# Mutating a minibinder against a Brassicaceae FBD domain-containing protein

The target is an FBD domain-containing protein from Brassicaceae.

Target sequence: MGLHCVSNQGVFIDRNEVKVLEIYGYRGRDRELRQVTCFLREMRFLQVMKVEIDADDDNKKLQLINHLLALPIRSSKFQIQFL

Starting binder: MRVKFTTPNGYSLFIQLDDDDDESKYKIIFYLSDDKSKEIDAEDFRKMSKGERAKLYEEFRDLFDKLDENNLEFLLALLLLEQ

Structure prediction before any mutation:
């Protein structure tokens, strides 16, 4: 399973109090997507992720939006907002 | 890509990820107030000892309590572990 917490330091994820995460300048690069996926996997109390897409045209922007909306989520209370 | 974490207490941590030059390089920016910030290279932060990181967190103590300090450590670990 790729959903394990970072346990070697004795800090457990469910003590995380961050409810809102904001991302600016998202271009859909592989590293950026991996980082977003990690946030969604590890931040179990996250309620809102706000994303500003930085795309050259509307077709690319829609593609990136649809890709992010297709990511697996853990909670029905979680939402993605596009700025 | 820039990422902003906001705690329930209203504190914010901005982290800028700059993938254009080198996949391993990005900046970590800690905001102490509206106009005060501390910028740290991600590579320098990865090399910091636990004691050096604790000293850094004490500079931000006015923005975080003990619980927020654990959240900060967790969020930064997520950013560094994706590498």
């Amino acid at each position: 399973m790729g959903l394990h917490c970072v346990s070697n330091q004795g800090v457990f994820i469910d003590r995380n109090e961050v409810k809102v995460l904001e991302i600016y300048g998202y271009r859909g690069r592989d590293r950026e997507l991996r980082q977003v996926t990690c946030f969604l996997r590890e931040m179990r109390f996250l309620q809102v992720m706000k994303v500003e897409i930085d795309a050259d045209d509307d077709n690319k922007k829609l593609q990136l939006i649809n890709h992010l909306l297709a990511l697996p989520i853990r909670s029905s209370k979680f939402q993605i907002q596009f700025l | 890509m820039r990422v902003k974490f906001t705690t329930p207490n209203g504190y914010s941590l901005f982290i800028q990820l700059d993938d254009d030059d080198d996949e391993s390089k990005y900046k970590i920016i800690f905001y102490l107030s509206d106009d005060k910030s501390k910028e740290i290279d991600a590579e320098d932060f990865r090399k910091m000892s636990k004691g050096e990181r604790a000293k850094l967190y004490e500079e931000f103590r006015d923005l975080f309590d003990k619980l927020d300090e654990n959240n900060l450590e967790f969020l930064l670990a997520l950013l560094l572990l994706e590498q």

Every structure and outcome here is a computational prediction rather than a laboratory measurement.

## 1. K4R and Q83N

The binder's Lys4, in its first strand, forms a salt bridge and a backbone hydrogen bond with target Glu22, while Gln83 has no lasting contact. In simulations, this variant binds about as favorably as the starting design, which stays in place. Arg4 keeps both interactions, suggesting that either positive side chain suits Glu22. Asn83 remains unengaged.

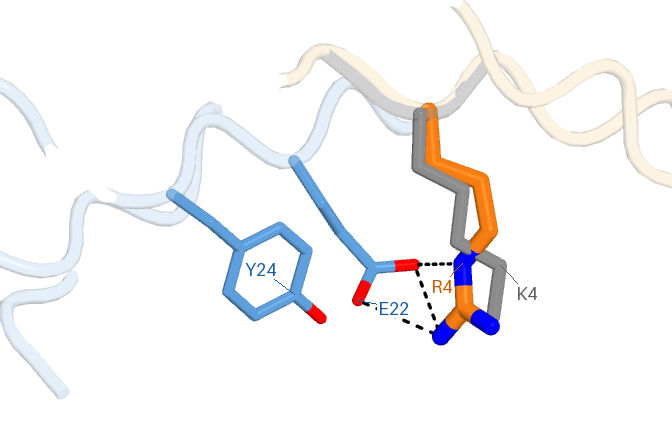
K4R beside target Glu22 and Tyr24, with the old side chain gray, the new one orange and target residues blue. These views use one predicted model apiece and draw its polar contacts as dashes; a bond that most other predictions lack is treated as absent in the text.

## 2. T6I and L79I

Binder Thr6 only grazes target residues 18–20 and Glu22, while Leu79, in the third helix, rests against target Gln35 and Phe39. The predicted interface becomes neither stronger nor weaker, so neither mutation is kept. Ile6 gains side-chain contact and a backbone hydrogen bond with Val20, but Ile79 holds only Phe39. The gain and loss may cancel.

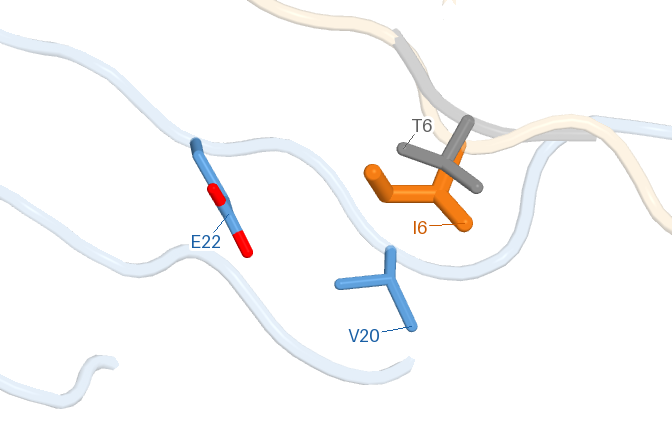
T6I near target Val20 and Glu22.

## 3. V3R and D22Q

Binder Val3 nestles against target Leu21 and Phe39, and loop residue Asp22 has no regular partner. The modelled complex shows greatly impaired binding, and the variant is dropped. No reliable binding arrangement emerges. Forcing a long, charged arginine into a hydrophobic patch is the likely problem, though D22Q could contribute.

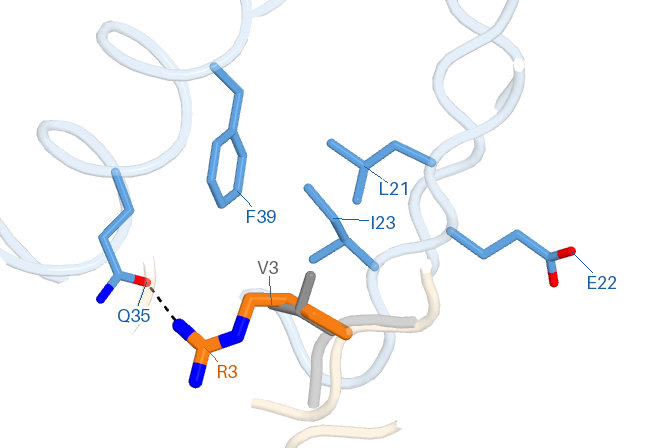
V3R among target Leu21, Glu22, Ile23, Gln35 and Phe39.

## 4. E23D and L75F

Binder Glu23 brushes target Arg31, and Leu75 brushes target Asn16 and Met43. These mutations leave the predicted hold about as it was and are not carried forward. Asp23 forms a salt bridge with Arg31, and Phe75 reaches Val18. Both pairings make chemical sense, yet bring no clear benefit.

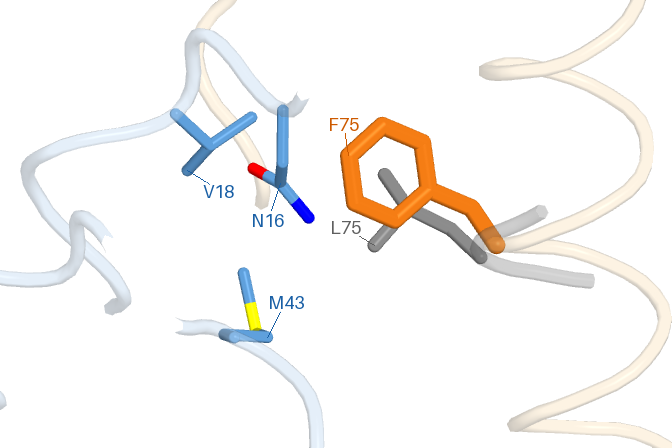
L75F near target Asn16, Val18 and Met43.

## 5. R2A, D19E and Q83P

Binder Arg2 makes a backbone hydrogen bond with target Tyr24, Asp19 sits near the like-charged target Glu32, and Gln83 is free. In simulations, the variant binds about as well as the starting design and is set aside. Ala2 keeps the backbone bond, which needs no particular side chain. Glu19 finds a salt bridge with target Arg27, and Pro83 stays free.

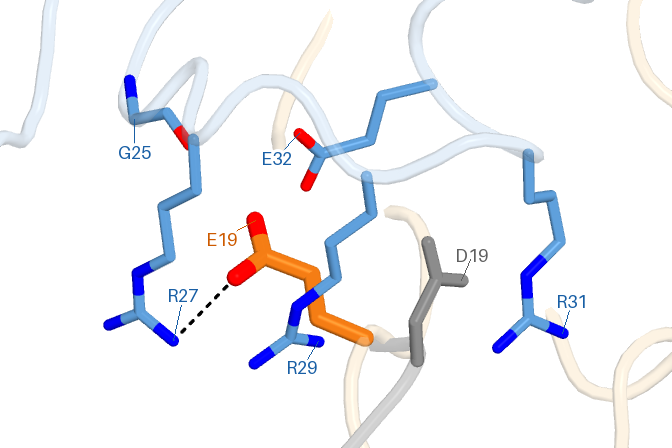
D19E near target Gly25, Arg27, Arg29, Arg31 and Glu32.

## 6. S12T

Ser12, in the binder's second strand, has no steady contact with the target. The computed interface is essentially unchanged in strength, and serine stays. Thr12 makes no contact either, so its extra methyl group probably has nothing to act on.

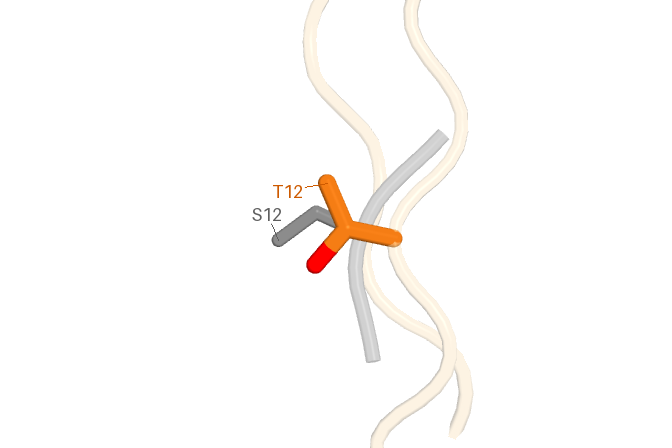
S12T, with no target residue close enough to draw.

## 7. F74I, L75N and L81F

Binder Phe74 lies against target Ile13, Asn16 and Glu42. Leu75 skims target Asn16 and Met43, and Leu81 skims target Val6. Predicted binding is plainly impaired, and the variant is discarded. The binder shifts: Ile74 loses contact, while Asn75 and Phe81 meet target Phe12 and Leu3, respectively. Removing an aromatic ring and making its neighbor polar may weaken the helix's grip.

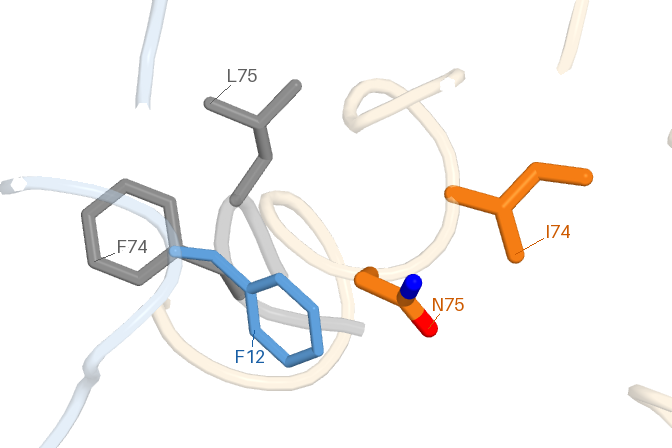
F74I and L75N near target Phe12, with the old binder laid onto the new pose.

## 8. L81F

Here binder Leu81, with its faint touch on target Val6, changes alone. The modelled hold stays about the same, and the mutation is not kept. Phe81 finds no steady partner. This points to positions 74 and 75 for the previous loss, without separating them.

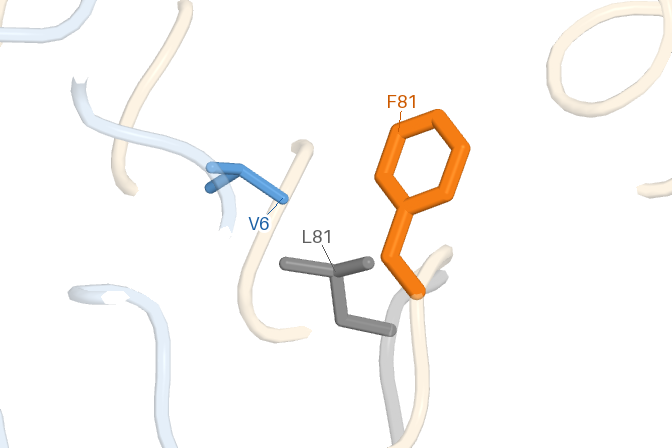
L81F near target Val6.

## 9. F74Y and L79I

Binder Phe74 contacts target Ile13, Asn16 and Glu42, and Leu79 contacts target Gln35 and Phe39. The variant is predicted to bind about as favorably as the starting design, which remains the best so far. Tyr74 meets target Val6 instead, and Ile79 only grazes Arg31 and Gln35. The contacts don't explain why this rearrangement is tolerated, though keeping an aromatic ring may help.

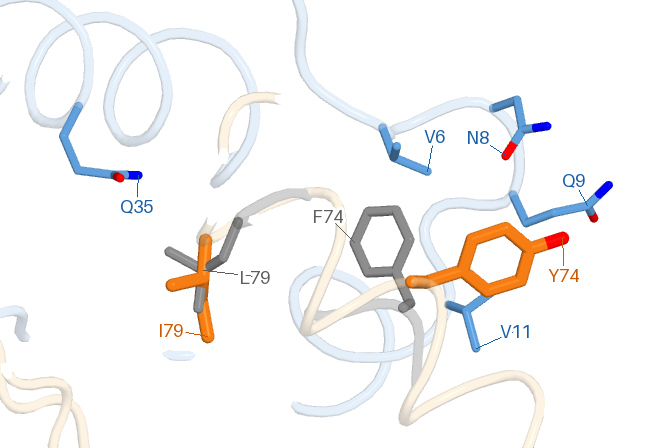
F74Y and L79I with target Val6, Asn8, Gln9, Val11 and Gln35, the old binder laid onto the new pose.

## 10. E23D and N71Q

Binder Glu23 lightly touches target Arg31. Asn71 sits against target Asn16 and Glu17 and hydrogen bonds to the latter's backbone. The predicted interface is no stronger or weaker, so the pair is dropped. Gln71 loses that bond, which therefore seems dispensable. Asp23 makes no lasting contact this time, casting doubt on its earlier salt bridge.

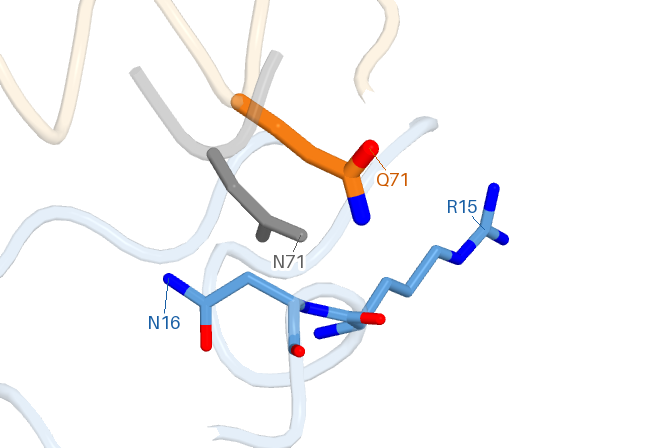
N71Q near target Arg15 and Asn16, with the old binder laid onto the new pose.

## 11. P8L, E23T and N71L

Binder Pro8, just past the first strand, rests on target Glu17. Glu23 brushes target Arg31, and Asn71 engages target Asn16 and Glu17. The modelled complex shows greatly improved binding, and this becomes the best design so far.

The binder shifts. Leu8 forms backbone hydrogen bonds with target Arg15 and Glu17 and also contacts Lys19 and Phe45. Thr6 gains a backbone bond with Lys19, while Val3 loosens from Leu21 and Phe39. Thr23 still brushes Arg31, and Leu71 touches Asn16. Unlike proline, leucine has a backbone NH to donate, which plausibly extends the pairing between the chains, but no variant isolates P8L.

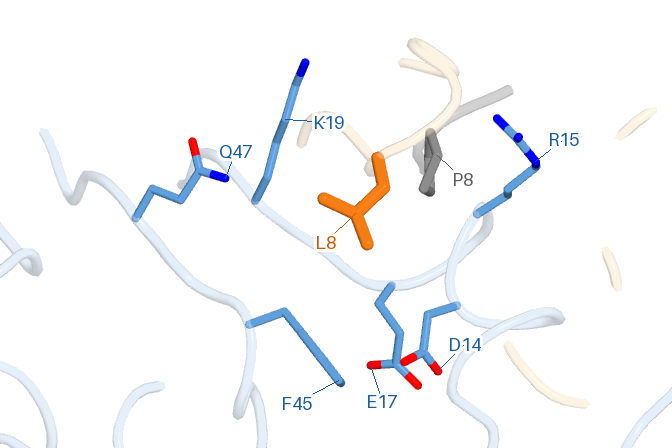
P8L with target Asp14, Arg15, Glu17, Lys19, Phe45 and Gln47, the old binder laid onto the new pose.

## 12. Y26E and L79H

In the new best design, binder Tyr26 hydrogen bonds to target Arg31 and Gln35. Leu79 contacts target Phe39 and makes a backbone bond to Gln35. These mutations leave the predicted hold far looser and are rejected. Glu26 forms a salt bridge with Arg31, but His79 lets go of Phe39, and the binder shifts, pulling Leu8 off Phe45. New charge pairing apparently cannot replace the lost packing and hydrogen bonds.

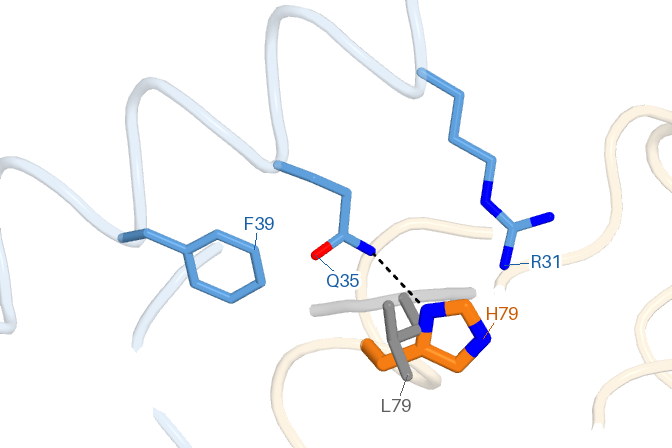
L79H near target Arg31, Gln35 and Phe39.

## 13. R2E, L17I and L75M

Binder Arg2 now lies against target Tyr24 as well as bonding to its backbone. Leu17 grazes target Arg31 and Gln35, and Leu75 grazes target Met43. In simulations, the variant binds far less favorably than the best design so far and is dropped. Glu2 keeps only the backbone bond, Ile17 changes little, and Met75 makes no contact. Binder Thr7 and Asn9 also lose target Asn16 and Arg15. A negative charge near target Glu22 may be unwelcome, but the cause is not isolated.

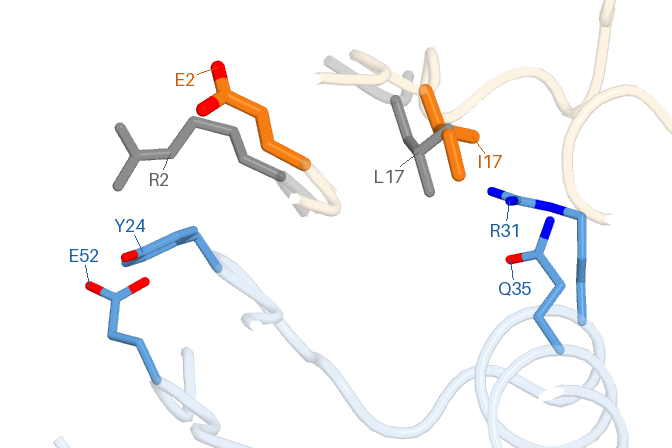
R2E and L17I with target Tyr24, Arg31, Gln35 and Glu52.

## 14. T6I and D21Y

Binder Thr6 makes backbone bonds with target Lys19 and Val20, and Asp21 lies at the edge of target Arg29 and Arg31. The predicted interface becomes much weaker, and neither mutation survives. Ile6 keeps its bonds and adds contact with Val20 and Glu22, but Tyr21 finds no partner. The binder shifts, and residues 7–9 lose contacts. Removing an acid near arginines may hurt, or Ile6, tolerated earlier, may suit this pose less well.

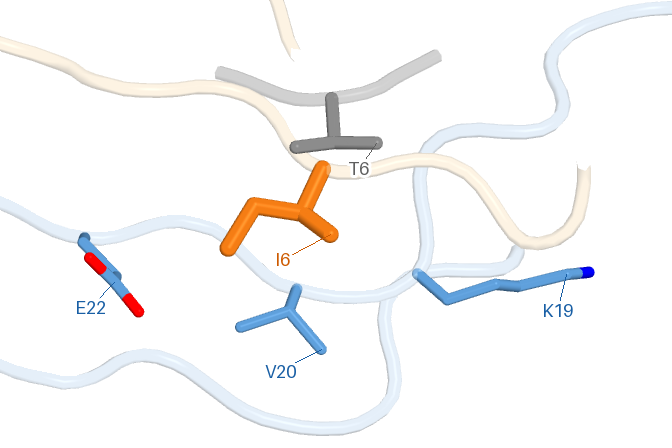
T6I near target Lys19, Val20 and Glu22.

## 15. V3E and L8M

Binder Val3 now only skims target Leu21, Glu22 and Phe39, while Leu8 engages target Arg15, Glu17, Lys19 and Phe45. Computed binding is greatly impaired, so the variant is discarded. Glu3 sits against hydrophobic Phe39, and Met8 loses Phe45 and the backbone bond to Arg15. Either could be responsible, though both variants with a charge at position 3 fare badly.

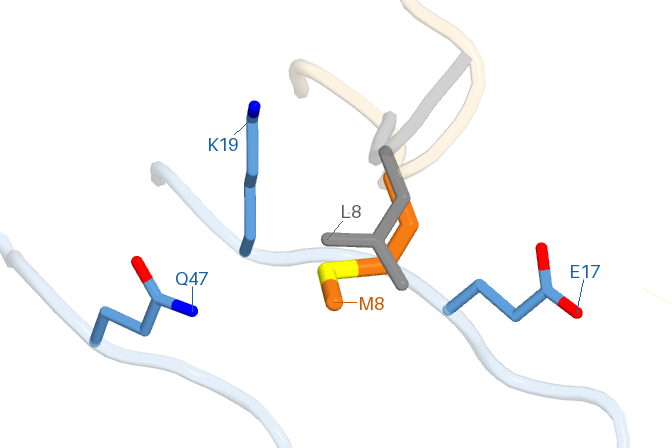
L8M near target Glu17, Lys19 and Gln47, with the old binder laid onto the new pose.

## 16. N9D and Q83N

Binder Asn9 touches target Arg15 and hydrogen bonds to its backbone, while Gln83 remains free. The modelled hold is plainly tighter, making this the best design so far. Neither new residue has a steady contact, so the contacts don't explain the gain. Asp9 may be attracted to Arg15 from a distance, and Q83N showed no benefit when paired with K4R.

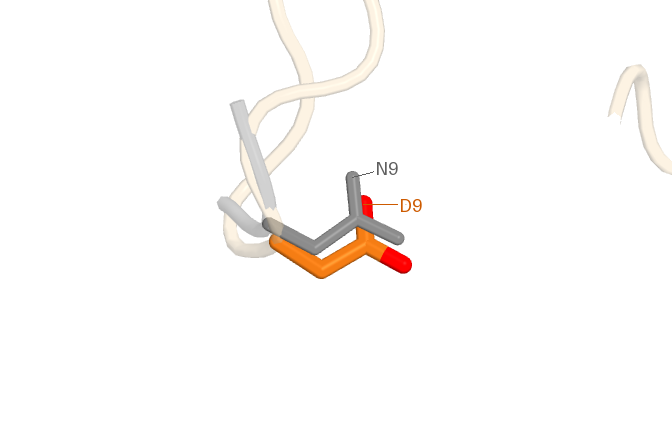
N9D with the old binder laid onto the new pose and no target residue close enough to draw.

## 17. L79I

Binder Leu79 contacts target Phe39 and makes a backbone bond to target Gln35. In simulations, the variant binds plainly more favorably than the best design so far and replaces it. Ile79 keeps both interactions, while binder Asp19 gains a backbone bond to target Arg31 and Asp21 loses some contact with Arg29. Isoleucine's shape may suit this pose, since earlier pairs containing L79I showed no gain in the starting design.

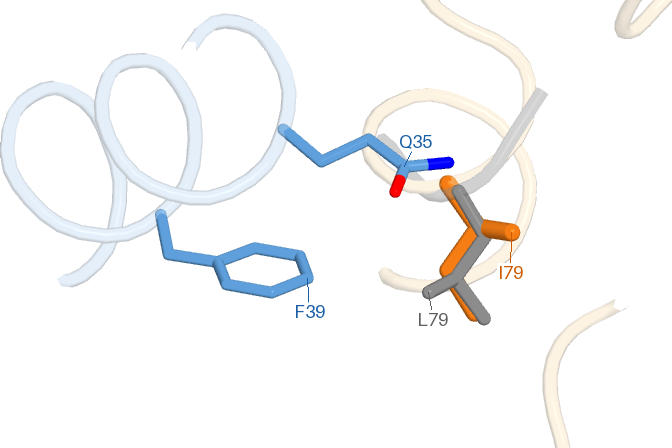
L79I beside target Gln35 and Phe39.

## What the target wants

The best design overall carries P8L, N9D, E23T, N71L, L79I and Q83N. It is predicted to bind far better than the start, with a confidently modelled interface.

Final binder: MRVKFTTLDGYSLFIQLDDDDDTSKYKIIFYLSDDKSKEIDAEDFRKMSKGERAKLYEEFRDLFDKLDENLLEFLLALILLEN

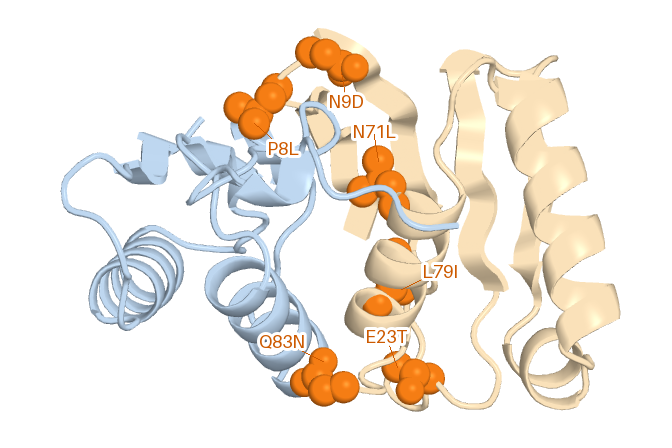
The final complex, with the target pale blue, the binder pale orange and the changed side chains as orange spheres.

The predictions favor a long run of backbone pairing, from binder Arg2 at target Tyr24 through Lys4 and Thr6 to Leu8 at Glu17 and Asp9, which bonds to Arg15 in the final model. Along it, they favor a small hydrophobic residue at position 3 for target Leu21, a positive one at 4 for Glu22, and leucine at 8 for Phe45.

On the target's helix, they favor an aromatic residue at binder position 74 near Glu42 and Met43, with aliphatic Leu78 and Ile79 against Phe39. The binder's acidic loop at 18–21 suits target Arg29 and Arg31, and Tyr26 supplies hydrogen bonds to Arg31 and Gln35.

The predictions argue against charge at position 3, an acid at 2, proline or methionine at 8, polar residues at 75 or 79, and giving up Asp21 or Tyr26, though each warning rests on combined mutations. Added contacts alone often bring no predicted gain, and a mutation that does little in one design can be worth retesting once the pose changes.